Engineering a minibinder against an Actinomycetes thioesterase domain-containing protein

The target is a thioesterase domain-containing protein from Actinomycetes.

Target sequence: MASSVQSINERIAPGSICWACGPARSDGLGLRHHPAGKGVTAEWQGGAFYEGAPGRLHNGLLAVLLEEVSGWAAIHHVLQERGRLNGIRILGLDVEYLDVVPSDEPVTLEAIPESCEGDVVTTKAVLRVKDIVLATATARLAAN

Starting binder sequence: SKFTKAEEAEIEEEFEELFEELMIDAKYAVAYVLNKNGGSDEDFSEAIEEIREFLKEALDEILEEILK

Computed backbone of the complex, before any changes:
């Protein structure tokens, strides 16, 4: 059976034109996030267009990917816990670049909401290629 | 039973995962309806707890039937 599981992006923000994950955006990154327990996952395939050094994804692009999956983990948390999200804003993102990420391989992104104090959700995210963690992030997001 | 003990354990684990996935979807569905109609956070929590109890009971009954 072909996958028809609707992403969180499509379910709750179908009109978004966000460059990274907007379902109504045809020329963006096309990120789609799916529930994975308390967190979320996404798969993404890049290519040469997104290279920094030859054959490698630009590190800044990795930060975009990690920020997006972190934001959707916070959104997922708030909606699962409270049933309502009035707004979300990233407060900080700390990325660790552990090794080079090939531009021609699919990446897997996973993020979990690690803690929540008031309206601030702290998330942990990992970026993998072939099950090897190549970058990680900790984010803080105001989500209310 | 038509299953080995190891197979029964695997089926039980799959049902736990199914229950968790169904609850995730239920929370999104309830949130959508309540947000559209001006429902409260308390309404959300109450509906989810009722759904959780009913769904767990229903899935336990199905699992028991499958494994007998």
């Amino acid at each position: 059976m072909a996958s028809s599981v609707q992403s969180i992006n499509e379910r709750i923000a179908p009109g978004s034109i966000c460059w990274a994950c907007g379902p109504a955006r045809s020329d963006g990154l096309g990120l789609r996030h799916h529930p994975a327990g308390k967190g979320v996952t996404a798969e993404w395939q890049g290519g040469a267009f997104y290279e920094g050094a030859p054959g490698r994804l630009h590190n800044g692009l990795l930060a975009v990917l990690l920020e997006e999956v972190s934001g959707w983990a916070a959104i997922h948390h708030v909606l699962q816990e409270r049933g309502r999200l009035n707004g979300i804003r990233i407060l900080g993102l700390d990325v660790e670049y552990l090794d080079v990420v090939p531009s021609d391989e699919p990446v897997t992104l996973e993020a979990i909401p690690e803690s929540c104090e008031g309206d601030v959700v702290t998330t942990k995210a990992v970026l993998r290629v072939k099950d090897i963690v190549l970058a990680t992030a900790t984010a803080r997001l105001a989500a209310n | 039973s038509k299953f080995t003990k190891a197979e029964e354990a695997e089926i039980e684990e799959e049902f736990e995962e199914l229950f968790e996935e169904l609850m995730i979807d239920a929370k999104y569905a309830v949130a959508y309806v309540l947000n559209k109609n001006g429902g409260s956070d308390e309404d959300f929590s109450e509906a989810i707890e009722e759904i959780r109890e009913f769904l767990k009971e229903a899935l336990d009954e199905i699992l028991e039937e499958i494994l007998k």

All structures and binding outcomes here are computed predictions, not measurements.

1. The form of the binder with A to D at position 29 and D to E at position 41 is predicted to grip the target more tightly. In the first helix, A29 only grazes target R11, whereas D29 forms a salt bridge with it. In the second helix, E41 trades a salt bridge with target R84 for packing against R82. Either edit could supply the gain. Both enter the template, the best design so far, on which each new trial builds.

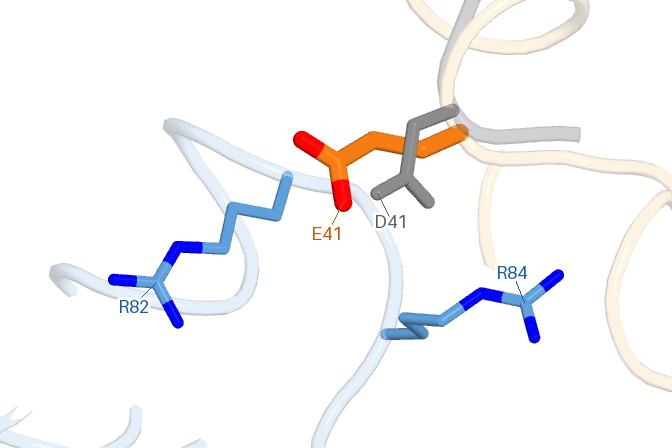
D to E at position 41, with the old side chain gray, the new one orange, and target R82 and R84 blue. Only one of the repeated predictions is pictured each time, with dashes for its possible hydrogen bonds; the description keeps to bonds found in a majority of the models.

2. The binder bearing F to W at position 44 is predicted to stick about as well as the template. From the second helix, F44 rests against target Q80, R82 and G83. The larger ring keeps these contacts and reaches target E81, while binder K27 gains a hydrogen bond to the backbone of target Q80. The additions bring no clear benefit, and F44 stays.

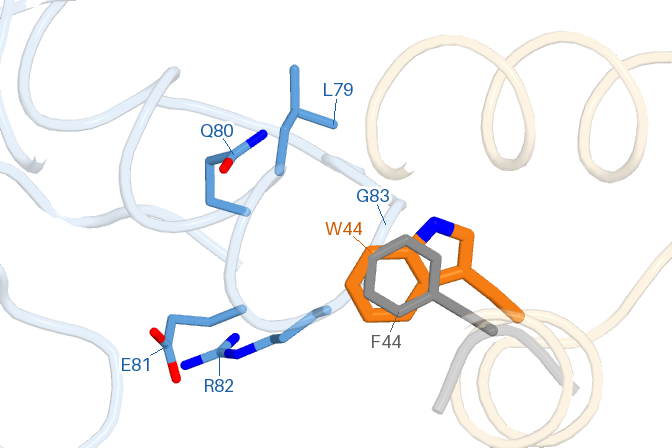
F to W at position 44, beside target L79 through G83.

3. Relative to the template, D to Q at position 25 and K to I at position 27 make a far poorer predicted binder. D25 normally forms a salt bridge with target R11, and K27 lies against target Q80. Neutral glutamine cannot keep that bridge, but the variant has no reliable modelled pose, so its contacts are unknown.

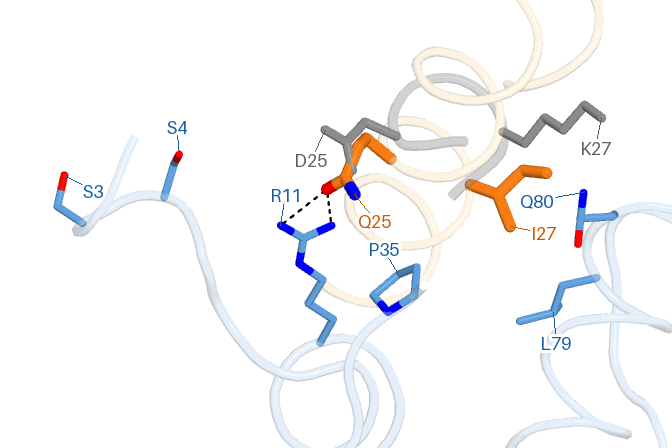
D to Q at position 25 and K to I at position 27, near target R11 and Q80.

4. Editing D to E at position 25 and Y to H at position 28 greatly impairs predicted binding. E25 keeps the salt bridge with target R11, but the backbone hydrogen bond is lost. H28 still hydrogen bonds to target H76, yet lacks tyrosine's packing against I8 and I12, and binder F44 parts from target Q80. The smaller ring may cover the hydrophobic patch poorly, although either edit could be responsible.

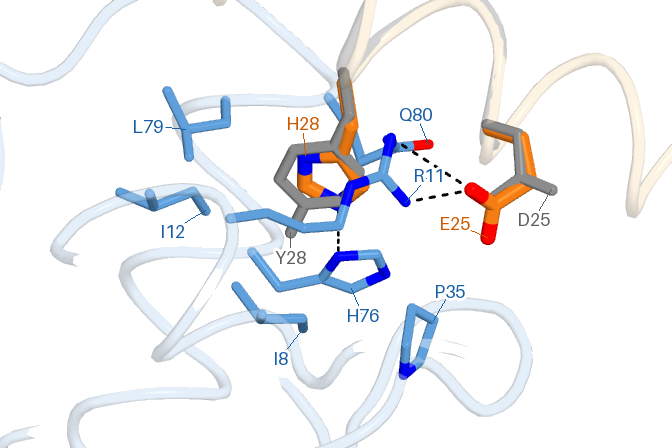
D to E at position 25 and Y to H at position 28, near target I8, R11, I12 and H76.

5. With K to I at position 27 and D to N at position 29, the binder is expected to grip the target far worse. The edits remove the lysine beside target Q80 and a negative charge paired with target R11. No dependable pose emerges to show what the replacements do.

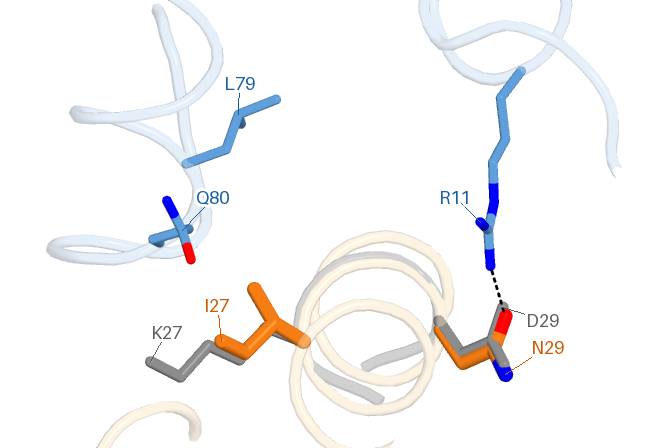
K to I at position 27 and D to N at position 29, near target R11, L79 and Q80.

6. The form with Y to I at position 32 is predicted to grip the target more tightly. Y32, in the first helix, has no consistent contact with the target, and I32 only brushes target R11 and I12. A smaller hydrophobic side chain may fit better here, but such faint contacts do not explain the gain. I32 joins the template.

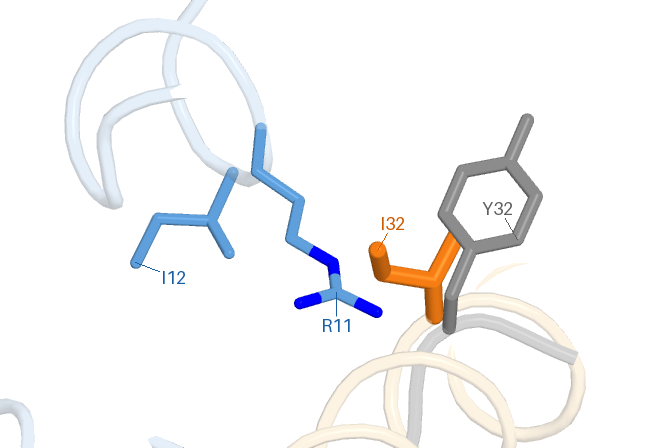
Y to I at position 32, beside target R11 and I12.

7. The binder bearing K to I at position 27 is predicted to stick far worse than the template. I27 still meets target Q80, but binder I24 loses both its packing and its backbone hydrogen bond with that residue. The branched side chain may disturb the fit one helical turn away. Damaging on its own here, this edit probably contributes to the losses in trials 3 and 5.

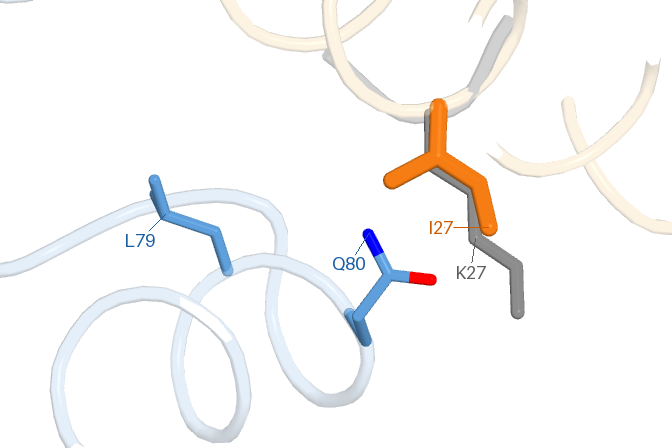
K to I at position 27, beside target L79 and Q80.

8. Relative to the template, N to Q at position 35 and E to K at position 41 make a poorer predicted binder. N35 hydrogen bonds to the target backbone at G83, while the longer Q35 bonds to it at L85 and leans on R84. K41 keeps glutamate's contact with target R82, loses that with R84, and brings a positive charge close to R82. Repulsion is a plausible cost, though the trial does not isolate it.

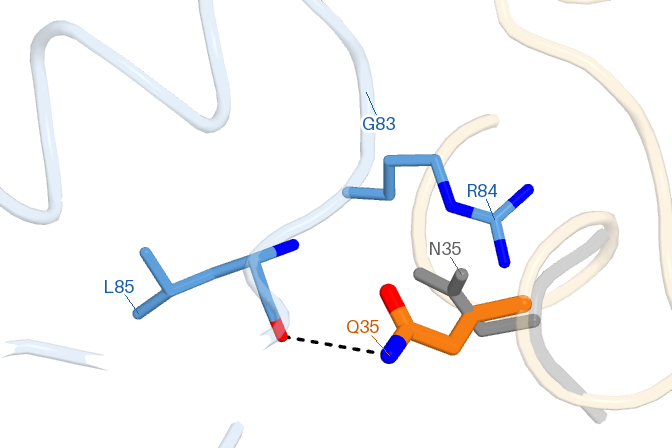
N to Q at position 35, beside target G83, R84 and L85.

9. Editing A to E at position 31 severely impairs predicted binding. A31, in the first helix, sits against target G83. Glutamate keeps that contact and adds target L79, and binder K27 gains a hydrogen bond to the backbone of target Q80. The cost of fitting a larger, charged group beside a hydrophobic leucine may outweigh these additions.

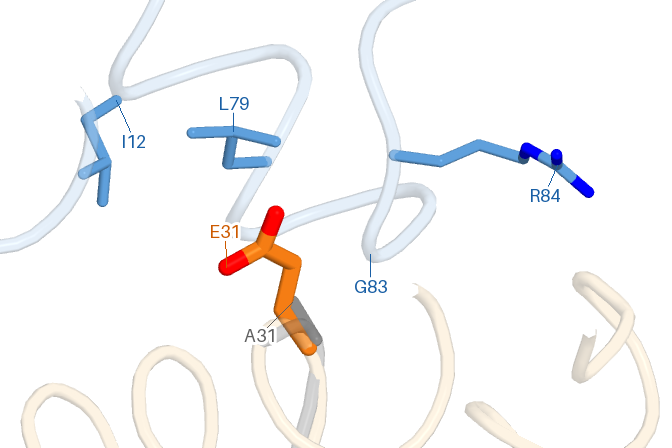
A to E at position 31, near target L79 and G83.

10. With K to R at position 27 and Y to F at position 28, the binder is expected to grip the target far worse. R27 stays against target Q80 and adds a hydrogen bond to its backbone, while binder I24 loses touch with target G37. F28 preserves the ring's packing but lacks the hydroxyl that bonds to target H76. That bond may be important, although the arginine could also account for the loss.

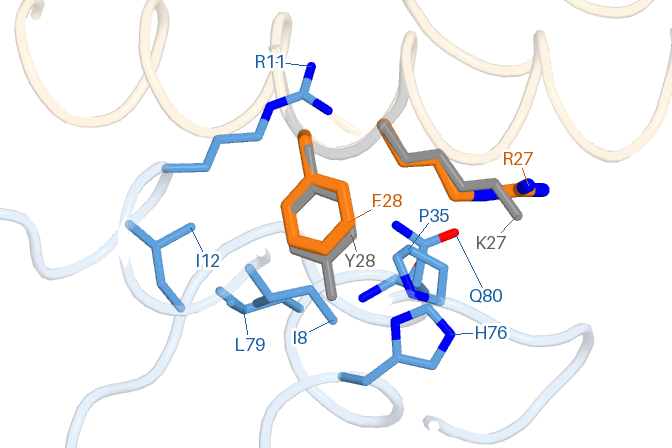
K to R at position 27 and Y to F at position 28, near target H76, L79 and Q80.

11. The form with Y to V at position 28 is predicted to grip the target far less tightly. Y28 nestles among target I8, R11, I12, H76 and L79, whereas the variant cannot be placed with confidence. Valine is probably too short to span this surface, and its side chain cannot hydrogen bond to H76.

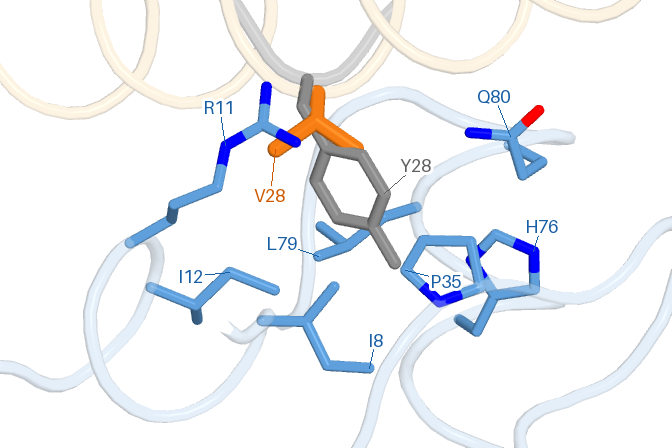
Y to V at position 28, near target I8, R11, I12, H76 and L79.

12. The binder bearing I to Y at position 24 and E to N at position 41 is predicted to stick far worse than the template. Y24 retains the contacts with target Q80, but exchanges packing against P35 and G37 for a hydrogen bond to the G37 backbone. N41 only skims target R82 and R84, against which E41 packs. Lost packing at either site, or the missing negative charge, could explain the decline.

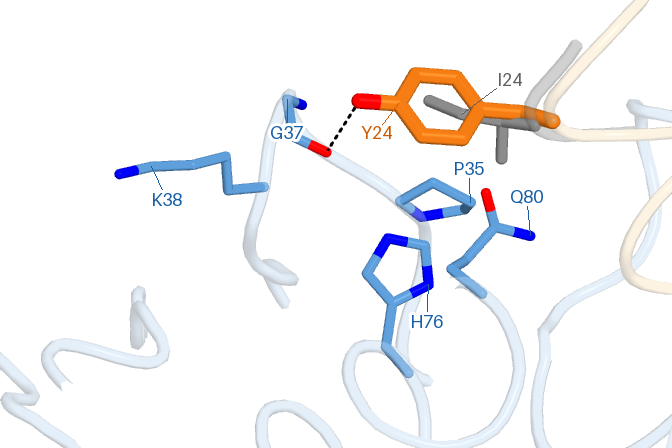
I to Y at position 24, near target P35, G37 and Q80.

13. Relative to the template, K to E at position 27 and Y to D at position 28 make a far poorer predicted binder. Acids replace both the lysine against target Q80 and the ring covering target I8, I12 and L79. Aspartate seems ill suited to that hydrophobic patch, but the pose is too uncertain to assign new contacts.

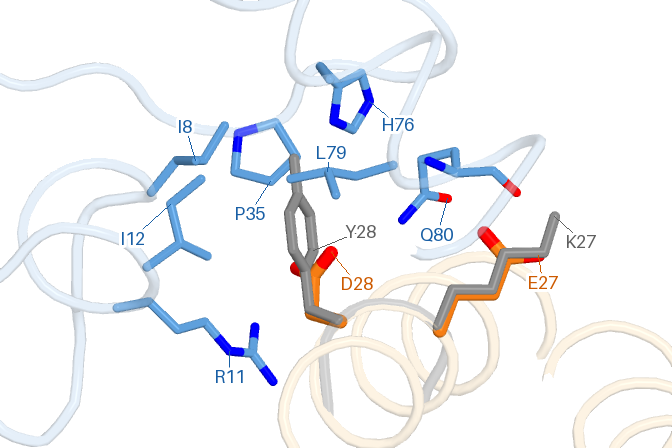
K to E at position 27 and Y to D at position 28, overlaid on the template's pose near target I12, H76 and Q80.

14. Editing K to Y at position 27 impairs predicted binding. Y27 still lies against target Q80, and binder A31, I32 and N35 gain packing with target L79, I12 and L85, respectively. However, binder I24 loses its hold on target G37 and Q80, including the backbone hydrogen bond. As in trial 7, position 27 appears to influence how I24 is seated.

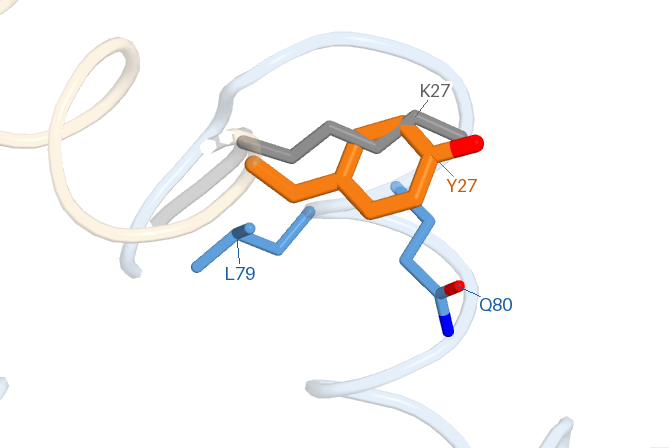
K to Y at position 27, beside target L79 and Q80.

15. With K to E at position 27, the binder is expected to grip the target far worse. The edit reverses the charge beside target Q80 and yields no trustworthy pose. Since Q80 is neutral, the original contact offers no simple charge explanation.

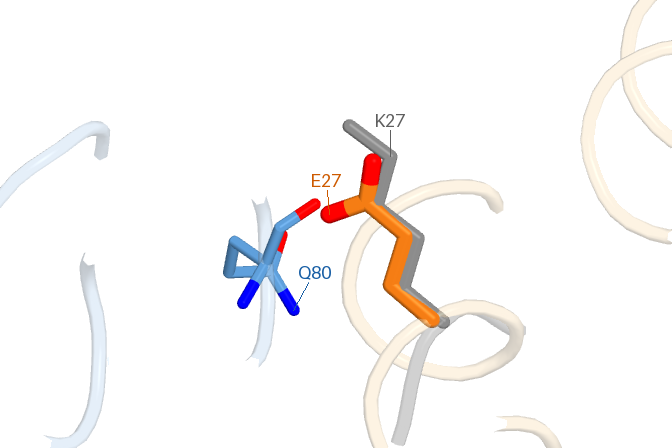
K to E at position 27, overlaid on the template's pose beside target Q80.

16. The form with A to R at position 31 and F to Y at position 44 is predicted to grip the target far less tightly. Both original residues touch target G83, and F44 also meets Q80 and R82. The new contacts cannot be modelled reliably. Trials 2 and 9 make crowding at position 31 the likelier cause, but neither edit is tested alone.

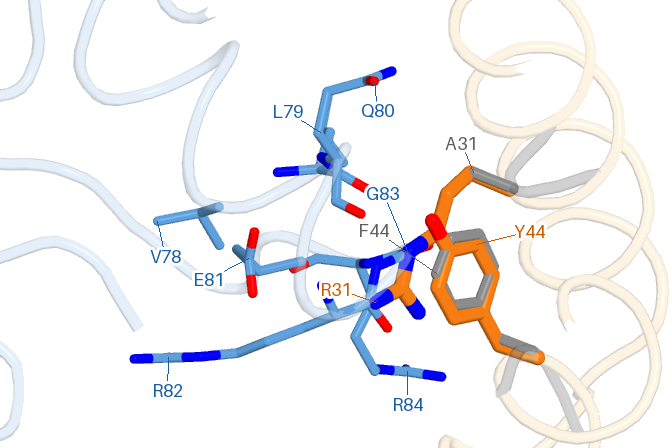
A to R at position 31 and F to Y at position 44, overlaid on the template's pose near target V78 through R84.

17. The binder bearing D to A at position 29 and E to D at position 41 is predicted to stick worse than the template. A29 gives up the salt bridge with target R11, while D41 swaps packing against target R82 and R84 for a salt bridge with R84. This reverses trial 1 and suggests that D29 and E41, as a pair, remain useful with I32 present.

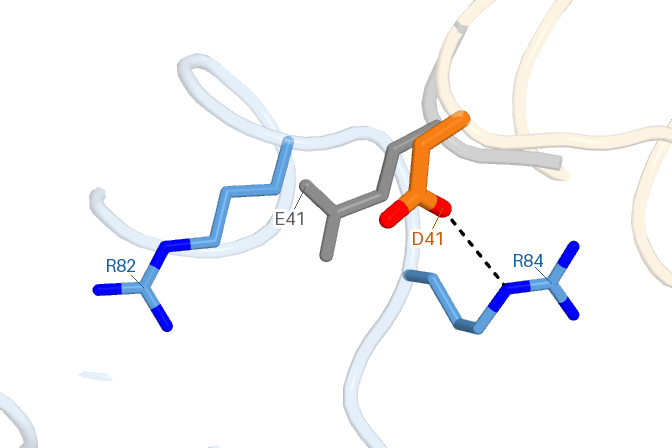
E to D at position 41, beside target R82 and R84.

The best design is the template from trial 6, carrying A to D at position 29, Y to I at position 32 and D to E at position 41. Its interface is confidently modelled, and it is predicted to bind far better than the starting design.

Final binder sequence: SKFTKAEEAEIEEEFEELFEELMIDAKYDVAIVLNKNGGSEEDFSEAIEEIREFLKEALDEILEEILK

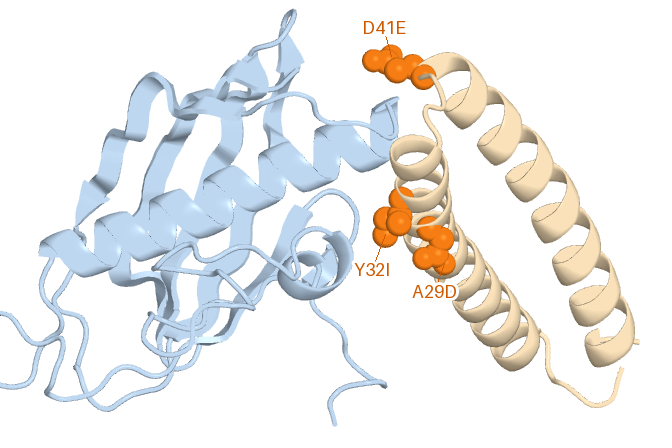
The final complex, with the target pale blue, the binder pale orange and side chains that differ from the start as orange spheres.

The predictions favor a first helix built around Y28, whose ring covers target I8, I12 and L79 and whose hydroxyl bonds to H76. Acids at binder positions 25 and 29 pair with target R11, while hydrophobic I24 and long, flexible K27 hold target Q80. Position 31 appears to need a small side chain, and position 32 prefers isoleucine to tyrosine. Around target R82 to R84, the favored binder offers hydrogen bonds from N35 and the G39 backbone, a glutamate at position 41, and phenylalanine or tryptophan at position 44.

The predictions argue against replacing K27, shrinking Y28 or putting a large charged residue at position 31. Paired edits also warn, less firmly, against removing the Y28 hydroxyl, enlarging I24 or placing a positive charge at position 41, beside the target's arginines.